The surface this binder covers is mostly β-strand, and it is chemically mixed: an exposed tryptophan and phenylalanine, small polar residues such as serine and threonine, and charged side chains of both signs. It belongs to a ferroxidase from core chlorophytes, a group of green algae; ferroxidases oxidize iron(II) to iron(III). The binder is a 92-residue minibinder made of helices. Everything below is computed, not measured: the structures are models, and each outcome is a model's judgment of the interface.

Target sequence: MPALRAPHHLKFKRGFSEDLRVVSSSLTENDYHHVADATMEVMAEKLEAYVEESDVDGGDVEYSQGVLTVKLGPKGTFVVNKQTPNRQIWLSSPVSGPFRFDYEGGRWRYSRDHRDLLLLLQEEIGGLVGRPLQLE
Starting binder sequence: METLRETLREIFRIVARRFGPLGEEIERRFQFLLSLKNEEQIAAMFEFFKEEVYELLEENGADPKVVEEIEEALERVQEAVERFRREERRRQ

Modelled complex:
């Protein structure tokens, strides 16, 4: 049989607009779940504590089945979820809209401007609530 | 009164049946929305569904009439999302 794994690296030729995005999605499914679950669980734990300690009106945090929901009452609802087929984490922000994050160098980054998932949430949720938020 | 989930299912099931393989791709995307636990999550993720549908329309070179029908369906669900959010704010 031909060595199908050997031609794998030849698929990442530069010069076409889509090649850079494909490189960042090379995680195995198991590796993806490992890093994504770790990130989601830390966010869930810290946001749960933050919302409770801040006594946010209408505040509630729920994490189940790979979907994290952060309700801030009238200030809006953030939803963060795993997207396994894409090896991504997706964020719906009531402040800045939708983001699709790729795993790069130990962090979840938005491909268009390299914004970091955790720093984005710290800034936006901390700004909405009016208290510092630490997710790292 | 219909829930946001019922509205989404009704509108896009009909649309998905009409457009062959494109319809099947659209159906897979809205099935993700329908799998979410509650309507707050559905409302939050609807923007991603819209983006994916537009990407599919572009990639498949969809007929302008097909695009128009799908845009009308997206707008009707968007209106339902906005109604859901208004009602949710009243309850809080």

The binder's helix 3 supplies most of the starting contacts. Its F48 lies against the target's W90, L91, S92, P98, F99 and R100. Around it, the binder's E51 and E55 form salt bridges with the target's R100, E52 rests on W90, and A44 and M45 sit against V79. Further along, the binder's Q41 hydrogen-bonds to T69, E40 pairs with K71, and K37, in a loop, pairs with E62. From helix 2, F32 touches Q83.

Edits are tried on the best design so far, called the parent. A variant that is predicted to bind better becomes the new parent; otherwise the parent stays.

Q: After N38Y+E47D+E51K, does the binder bind the target more or less avidly?

A: Less avidly, by prediction, so the starting design remains the parent. In that parent, the binder's E51 forms a salt bridge with the target's R100, E47 sits against P98, and N38, in a loop, has no steady contact. The model finds no pose for the variant that it trusts, so its new contacts can't be read. A likely contributor is E51K, which puts a positive charge where a negative one had faced an arginine, but three edits arrived together and the blame can't be divided.

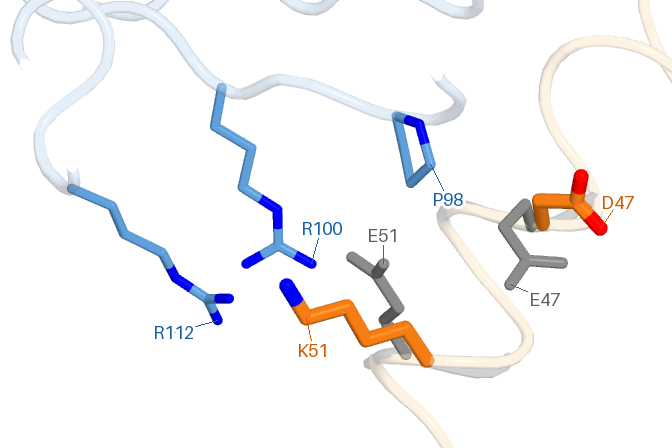
E47D and E51K near the target's P98, R100 and R112, with old side chains in gray, new ones in orange and target residues in blue. Throughout, dashed lines are the polar contacts of just the one model drawn; the discussion ignores those that don't recur across predictions.

Q: I was wondering whether you might tell me if the N38T change makes this binder a weaker binder of the target.

A: Not weaker; stronger, in fact, according to the model, and N38T is carried into the new parent. The contacts don't explain why. Position 38 is in the loop before helix 3, and neither the asparagine nor the threonine holds a steady contact with the target. The only recorded difference is a small loss, as the binder's E40 no longer lies against the target's K71. Since this is a single edit, the predicted gain does belong to N38T, even though its cause stays hidden.

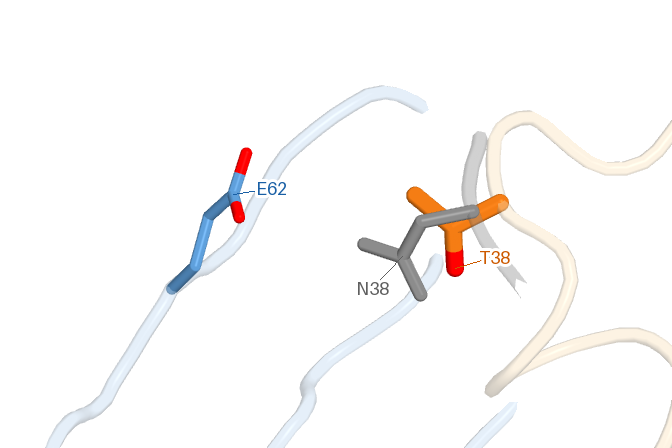
N38T, with the target's E62 nearby.

Q: Would E55D disrupt binding to the target?

A: No, predicted binding looks undisturbed, and the parent stays as it was. E55 is on helix 3, where it forms a salt bridge with the target's R100. Aspartate has the same charge on a shorter side chain, and in the model that bridge is gone. Losing it costs nothing noticeable, perhaps because the binder's E51 also pairs with R100 in the parent.

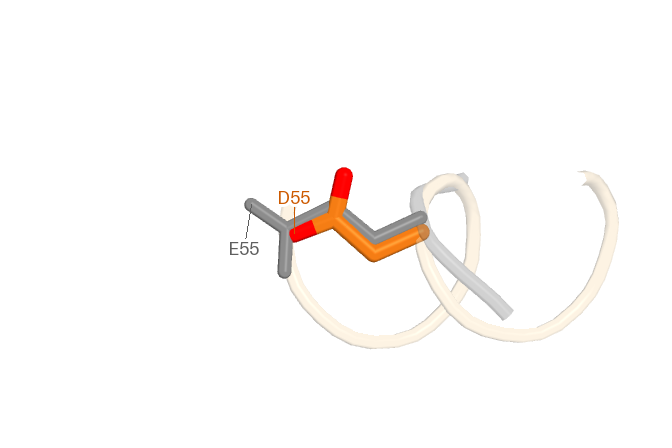
E55D on the binder's helix 3, with no target residue close enough to be drawn.

Q: After F32W+E82D, does the binder bind the target more or less avidly?

A: More avidly, the model predicts, and both edits join the parent. On helix 2, the parent's F32 touches only the target's Q83. The new W32 keeps that contact and adds the target's W90. A larger aromatic side chain covering more of an exposed tryptophan is a plausible reason for the gain. E82D, on helix 4, has no steady target contact before or after, but as the two edits were made together, W32's share isn't proven.

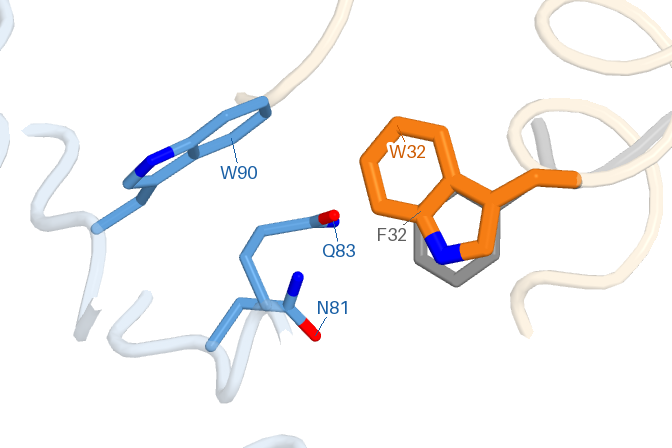
F32W beside the target's N81, Q83 and W90.

Q: Could you tell me whether L36I+E51K makes this a weaker binder of the target?

A: Yes, a much weaker one by prediction, and the parent stands. The binder's L36, in the loop before helix 3, only grazes the target's V67 and N81, and isoleucine is a similar greasy residue. E51 is the one with the salt bridge to the target's R100, and lysine reverses its charge. Once more the model settles on no trustworthy pose, so the new contacts are unknown. Repulsion between K51 and R100 is a reasonable suspicion, though L36I was changed too.

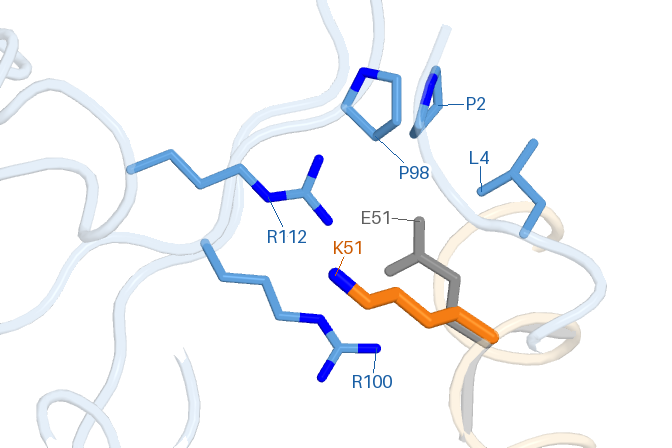
E51K near the target's P2, L4, P98, R100 and R112.

Q: Would F48N+E58R+Q92H disrupt binding to the target?

A: Yes, binding is predicted to be weaker, and the parent is kept. F48 is the aromatic residue of helix 3 that touches six target residues. N48 keeps contact with W90 and P98, and hydrogen-bonds to R100 and to the backbone of L91 and F99. So it isn't short of partners; a small polar side chain probably just buries less greasy surface. The other edits may also matter: R58 ends up near the target's R112, a like charge, and H92 loses the contact that Q92 made with G73. The whole pose shifts as well.

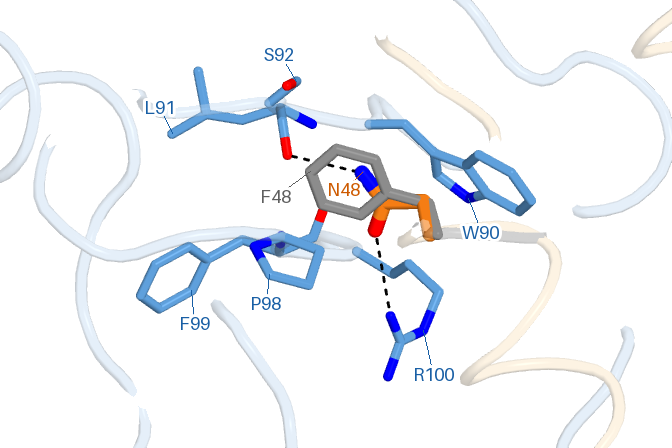
F48N among the target's W90, L91, S92, P98, F99 and R100.

Q: After R29K+V67I, is the target bound more or less avidly?

A: More avidly, it's predicted, and both edits enter the parent. The contacts offer no explanation. The binder's residue 29 is on helix 2 and its residue 67 on helix 4, and neither has a steady contact with the target in either version. Both swaps are conservative: one positive charge for another, and one greasy side chain for a slightly larger one. Elsewhere, the binder's Q92 loses its contact with the target's G73, which hardly accounts for an improvement.

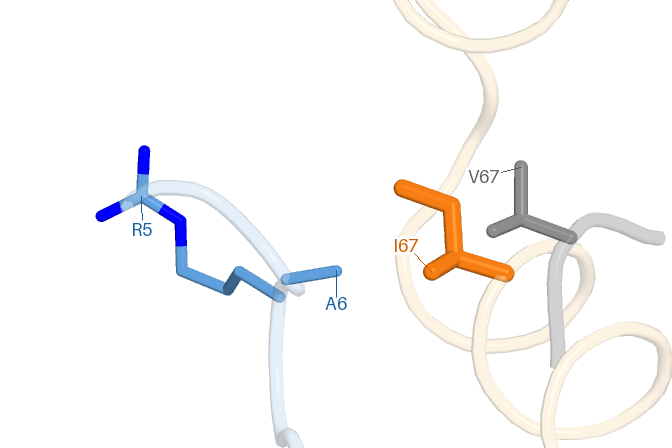
V67I on the binder, with the target's R5 and A6 nearby.

Q: Does the K50V+E59R+P64E change make this binder a weaker binder of the target?

A: Not weaker, just equivalent, as far as the model can tell, so the parent doesn't change. On helix 3, V50 gains a contact with the target's F12 that K50 lacked, one greasy residue against another. E59R, also on helix 3, and P64E, on helix 4, touch nothing steadily before or after. The pose shifts a little, and the extra contact brings no visible predicted benefit.

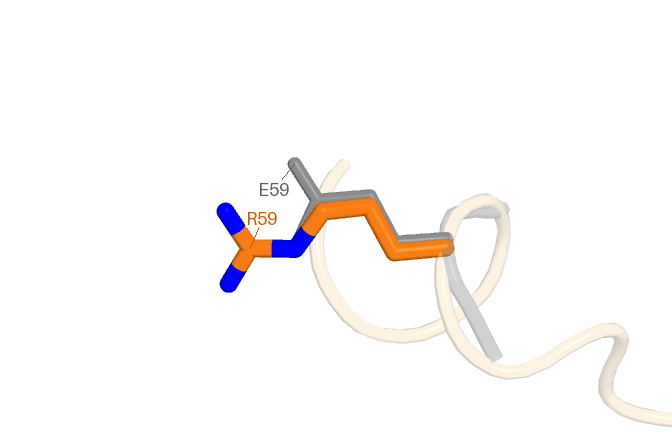
E59R on the binder's helix 3, with no target residue close enough to be drawn.

Q: Would E51V disrupt binding to the target?

A: Yes, predicted binding gets worse, and the parent holds. This edit stands alone, so it says something clear about position 51. The parent's E51 makes a salt bridge with the target's R100; V51 barely reaches that arginine, and the pose shifts. Valine carries no charge, so the likely reason is that R100 loses a negative partner.

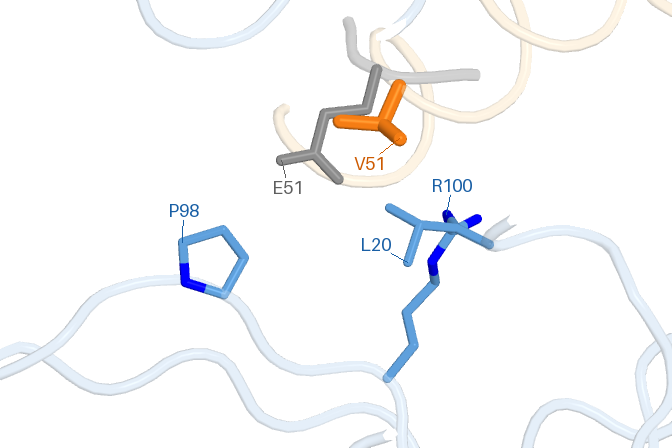
E51V near the target's L20, P98 and R100.

Q: After E72R, does the binder bind the target more or less avidly?

A: Apparently neither; predicted binding looks unchanged, and the parent stays. Residue 72 is on helix 4 and has no steady contact with the target as glutamate or as arginine. Even a full reversal of charge seems to be tolerated here, presumably because no target residue is engaged.

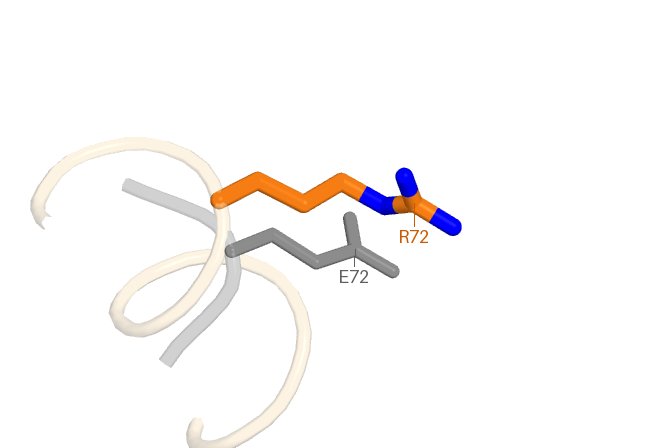
E72R on the binder's helix 4, with no target residue close enough to be drawn.

Q: Is the binder a weaker one after E40D+E51D+E52K?

A: Yes, far weaker by prediction, and the parent is retained. All three positions are on helix 3. D40 keeps the salt bridge with the target's K71 but loses E40's hydrogen bond and packing at T77. D51 keeps its salt bridge with R100. K52 still rests on W90, but E52's own salt bridge with R100 is gone, as expected when the charge is reversed. That makes E52K a natural suspect, but the edits came together and the pose shifts, so it isn't isolated.

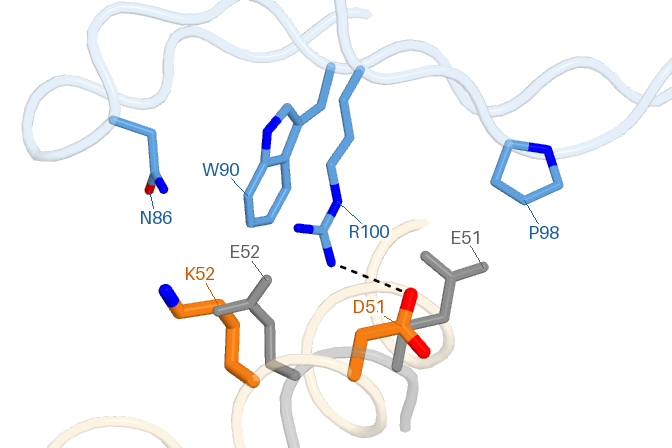
E51D and E52K near the target's N86, W90, P98 and R100.

Q: Would E55D, now made on the newer parent, disrupt binding to the target?

A: No, binding again looks undisturbed in the model, and the parent is unchanged. In this parent E55 no longer has a steady contact with the target, and D55 has none either. With the charge kept and no contact to lose, a neutral result is unsurprising.

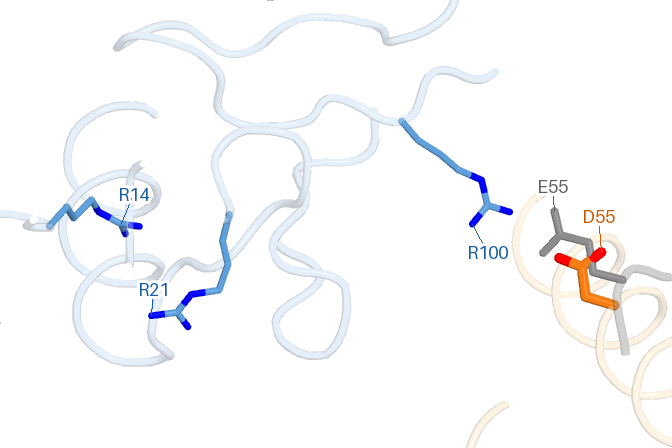
E55D, with the target's R14, R21 and R100 nearby.

Q: After P64D+E71D+Q92N, is binding to the target more or less avid?

A: Neither, it seems; the model ranks the variant level with the parent, which stays. P64 and E71, on helix 4, have no steady target contacts in either form. Q92, at the binder's tail end, only grazes the target's G73 and P74, and N92 loses even that. The pose shifts, yet so slight a contact appears to be dispensable.

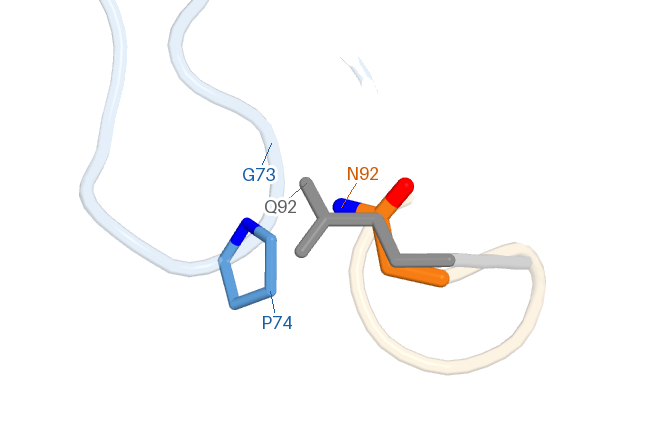
Q92N near the target's G73 and P74.

Q: Might A44L+E51R make this binder a weaker binder of the target?

A: Yes, much weaker, the model predicts, so the parent remains. The parent's A44 sits against the target's V79, and its backbone hydrogen-bonds to S92. L44 touches T77 and V79 but loses that hydrogen bond. Meanwhile R51 gives up the salt bridge with R100 and only brushes P98. Placing one positive charge near another probably hurts, while the bulkier leucine may add to the trouble; the pair can't be separated.

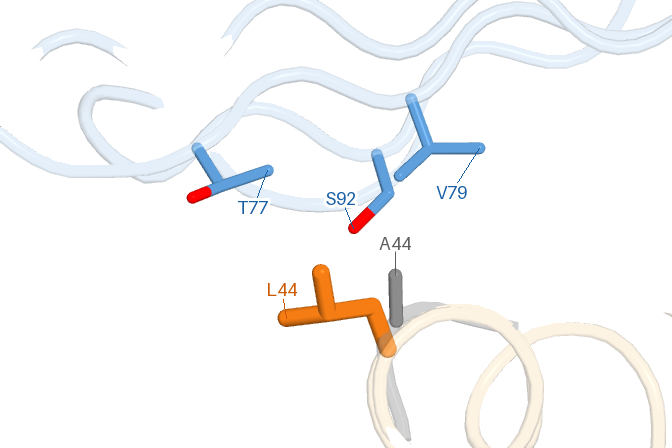
A44L beside the target's T77, V79 and S92.

Q: Would E47P+E55D+V77I disrupt binding to the target?

A: No, it enhances binding, by prediction, and all three edits pass into the parent. The contacts don't show why. On helix 3, E47 only grazes the target's P98, and P47 makes no steady contact; D55 and, on helix 4, I77 touch nothing steadily either. The binder's E40 even loses its salt bridge with K71 and its hydrogen bond to T77. E55D was neutral when made alone, so the gain probably depends on E47P, V77I or some combination.

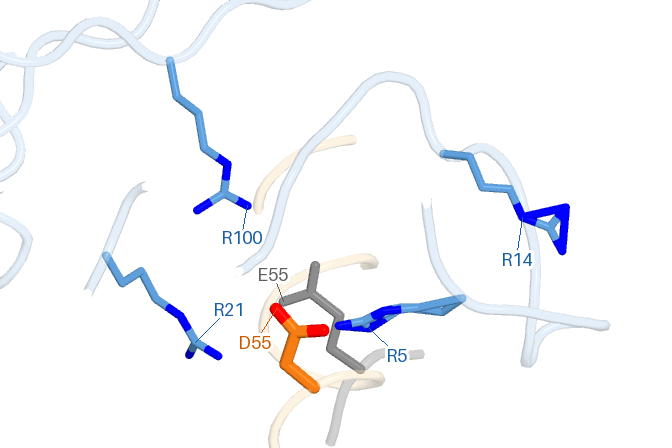
E55D, with the target's R5, R14, R21 and R100 nearby.

Q: After F48L+E51N+E59R, does the binder bind the target more or less avidly?

A: Less avidly, it's predicted, and the parent stays in place. L48 still touches W90, P98, F99 and R100 but loses L91, and it has no aromatic ring. N51 only grazes P98 and R100, where E51 had a salt bridge; asparagine is polar but uncharged. R59 has no steady contact. The binder's M45 gains W90 and S92, and P47 gains P98, yet these don't make up the difference. Losing the charge at 51 fits the result, with F48L possibly contributing.

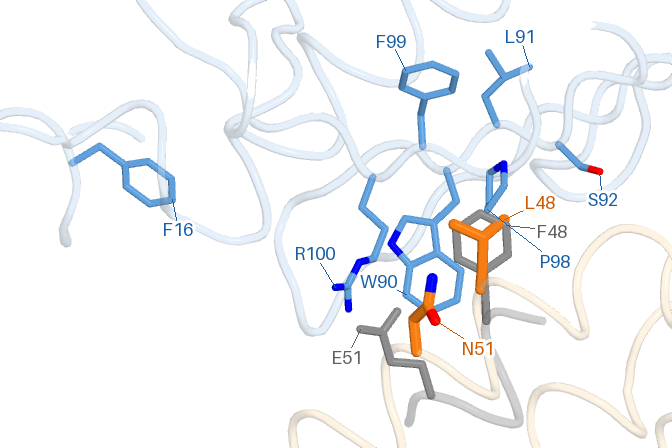
F48L and E51N among the target's F16, W90, L91, S92, P98, F99 and R100.

Q: Does F12Y make this binder a weaker binder of the target?

A: Not weaker, just equivalent, by the model's reckoning, so the parent is kept. The binder's residue 12 is on helix 1, with no steady target contact as phenylalanine or tyrosine. The edit keeps the aromatic ring and adds a hydroxyl, which finds no partner on the target.

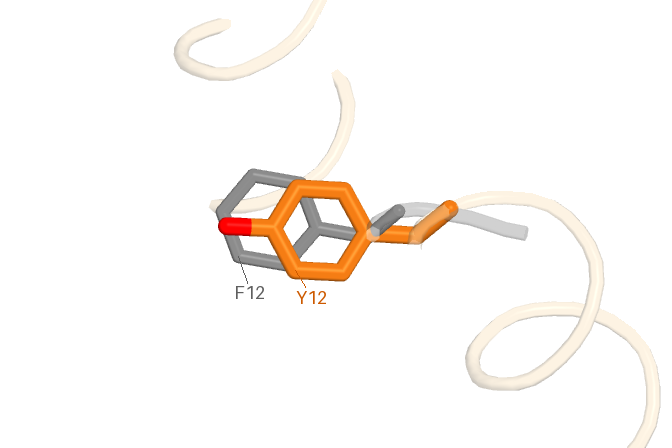
F12Y on the binder's helix 1, with no target residue close enough to be drawn.

The best design overall is therefore the parent formed by E47P+E55D+V77I, which also carries N38T, F32W, E82D, R29K and V67I. It is predicted to bind far better than the starting design, and the model is confident of its interface.

Final binder sequence: METLRETLREIFRIVARRFGPLGEEIERKFQWLLSLKTEEQIAAMFPFFKEEVYDLLEENGADPKVIEEIEEALERIQEAVDRFRREERRRQ

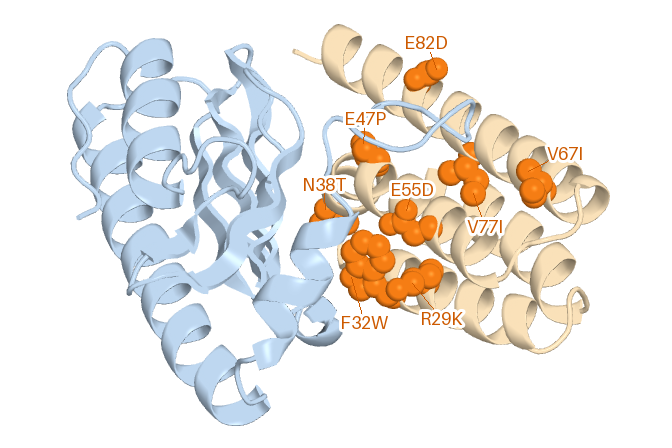
The whole final complex, with the target in pale blue, the binder in pale orange and the side chains that differ from the start as orange spheres.

What does this target want from a binder? The predictions favor a negative charge facing the target's R100, above all a glutamate at binder position 51. Valine there weakens predicted binding on its own, and every variant with lysine, arginine or asparagine does worse too. Aspartate keeps the salt bridge but was tried only in a poor combination. E52 also pairs with R100 and is best left acidic, though the evidence comes from that same combination. Position 55 matters less: aspartate serves as well as glutamate.

Around the target's W90, P98 and F99, the predictions favor large aromatic side chains: F48 on helix 3 and, probably, W32 on helix 2. Asparagine and leucine at 48 both appear in weaker variants, though never alone. A small residue at 44 suits the contact with V79, with the same caution. Q41, by T69 and V67, and K37, paired with E62, stay in place throughout and were never tested.

The main thing to avoid is positive charge facing R100. And contacts aren't the whole story: N38T helps in the model without touching the target, while the salt bridge from E40 to K71 is absent from the best design.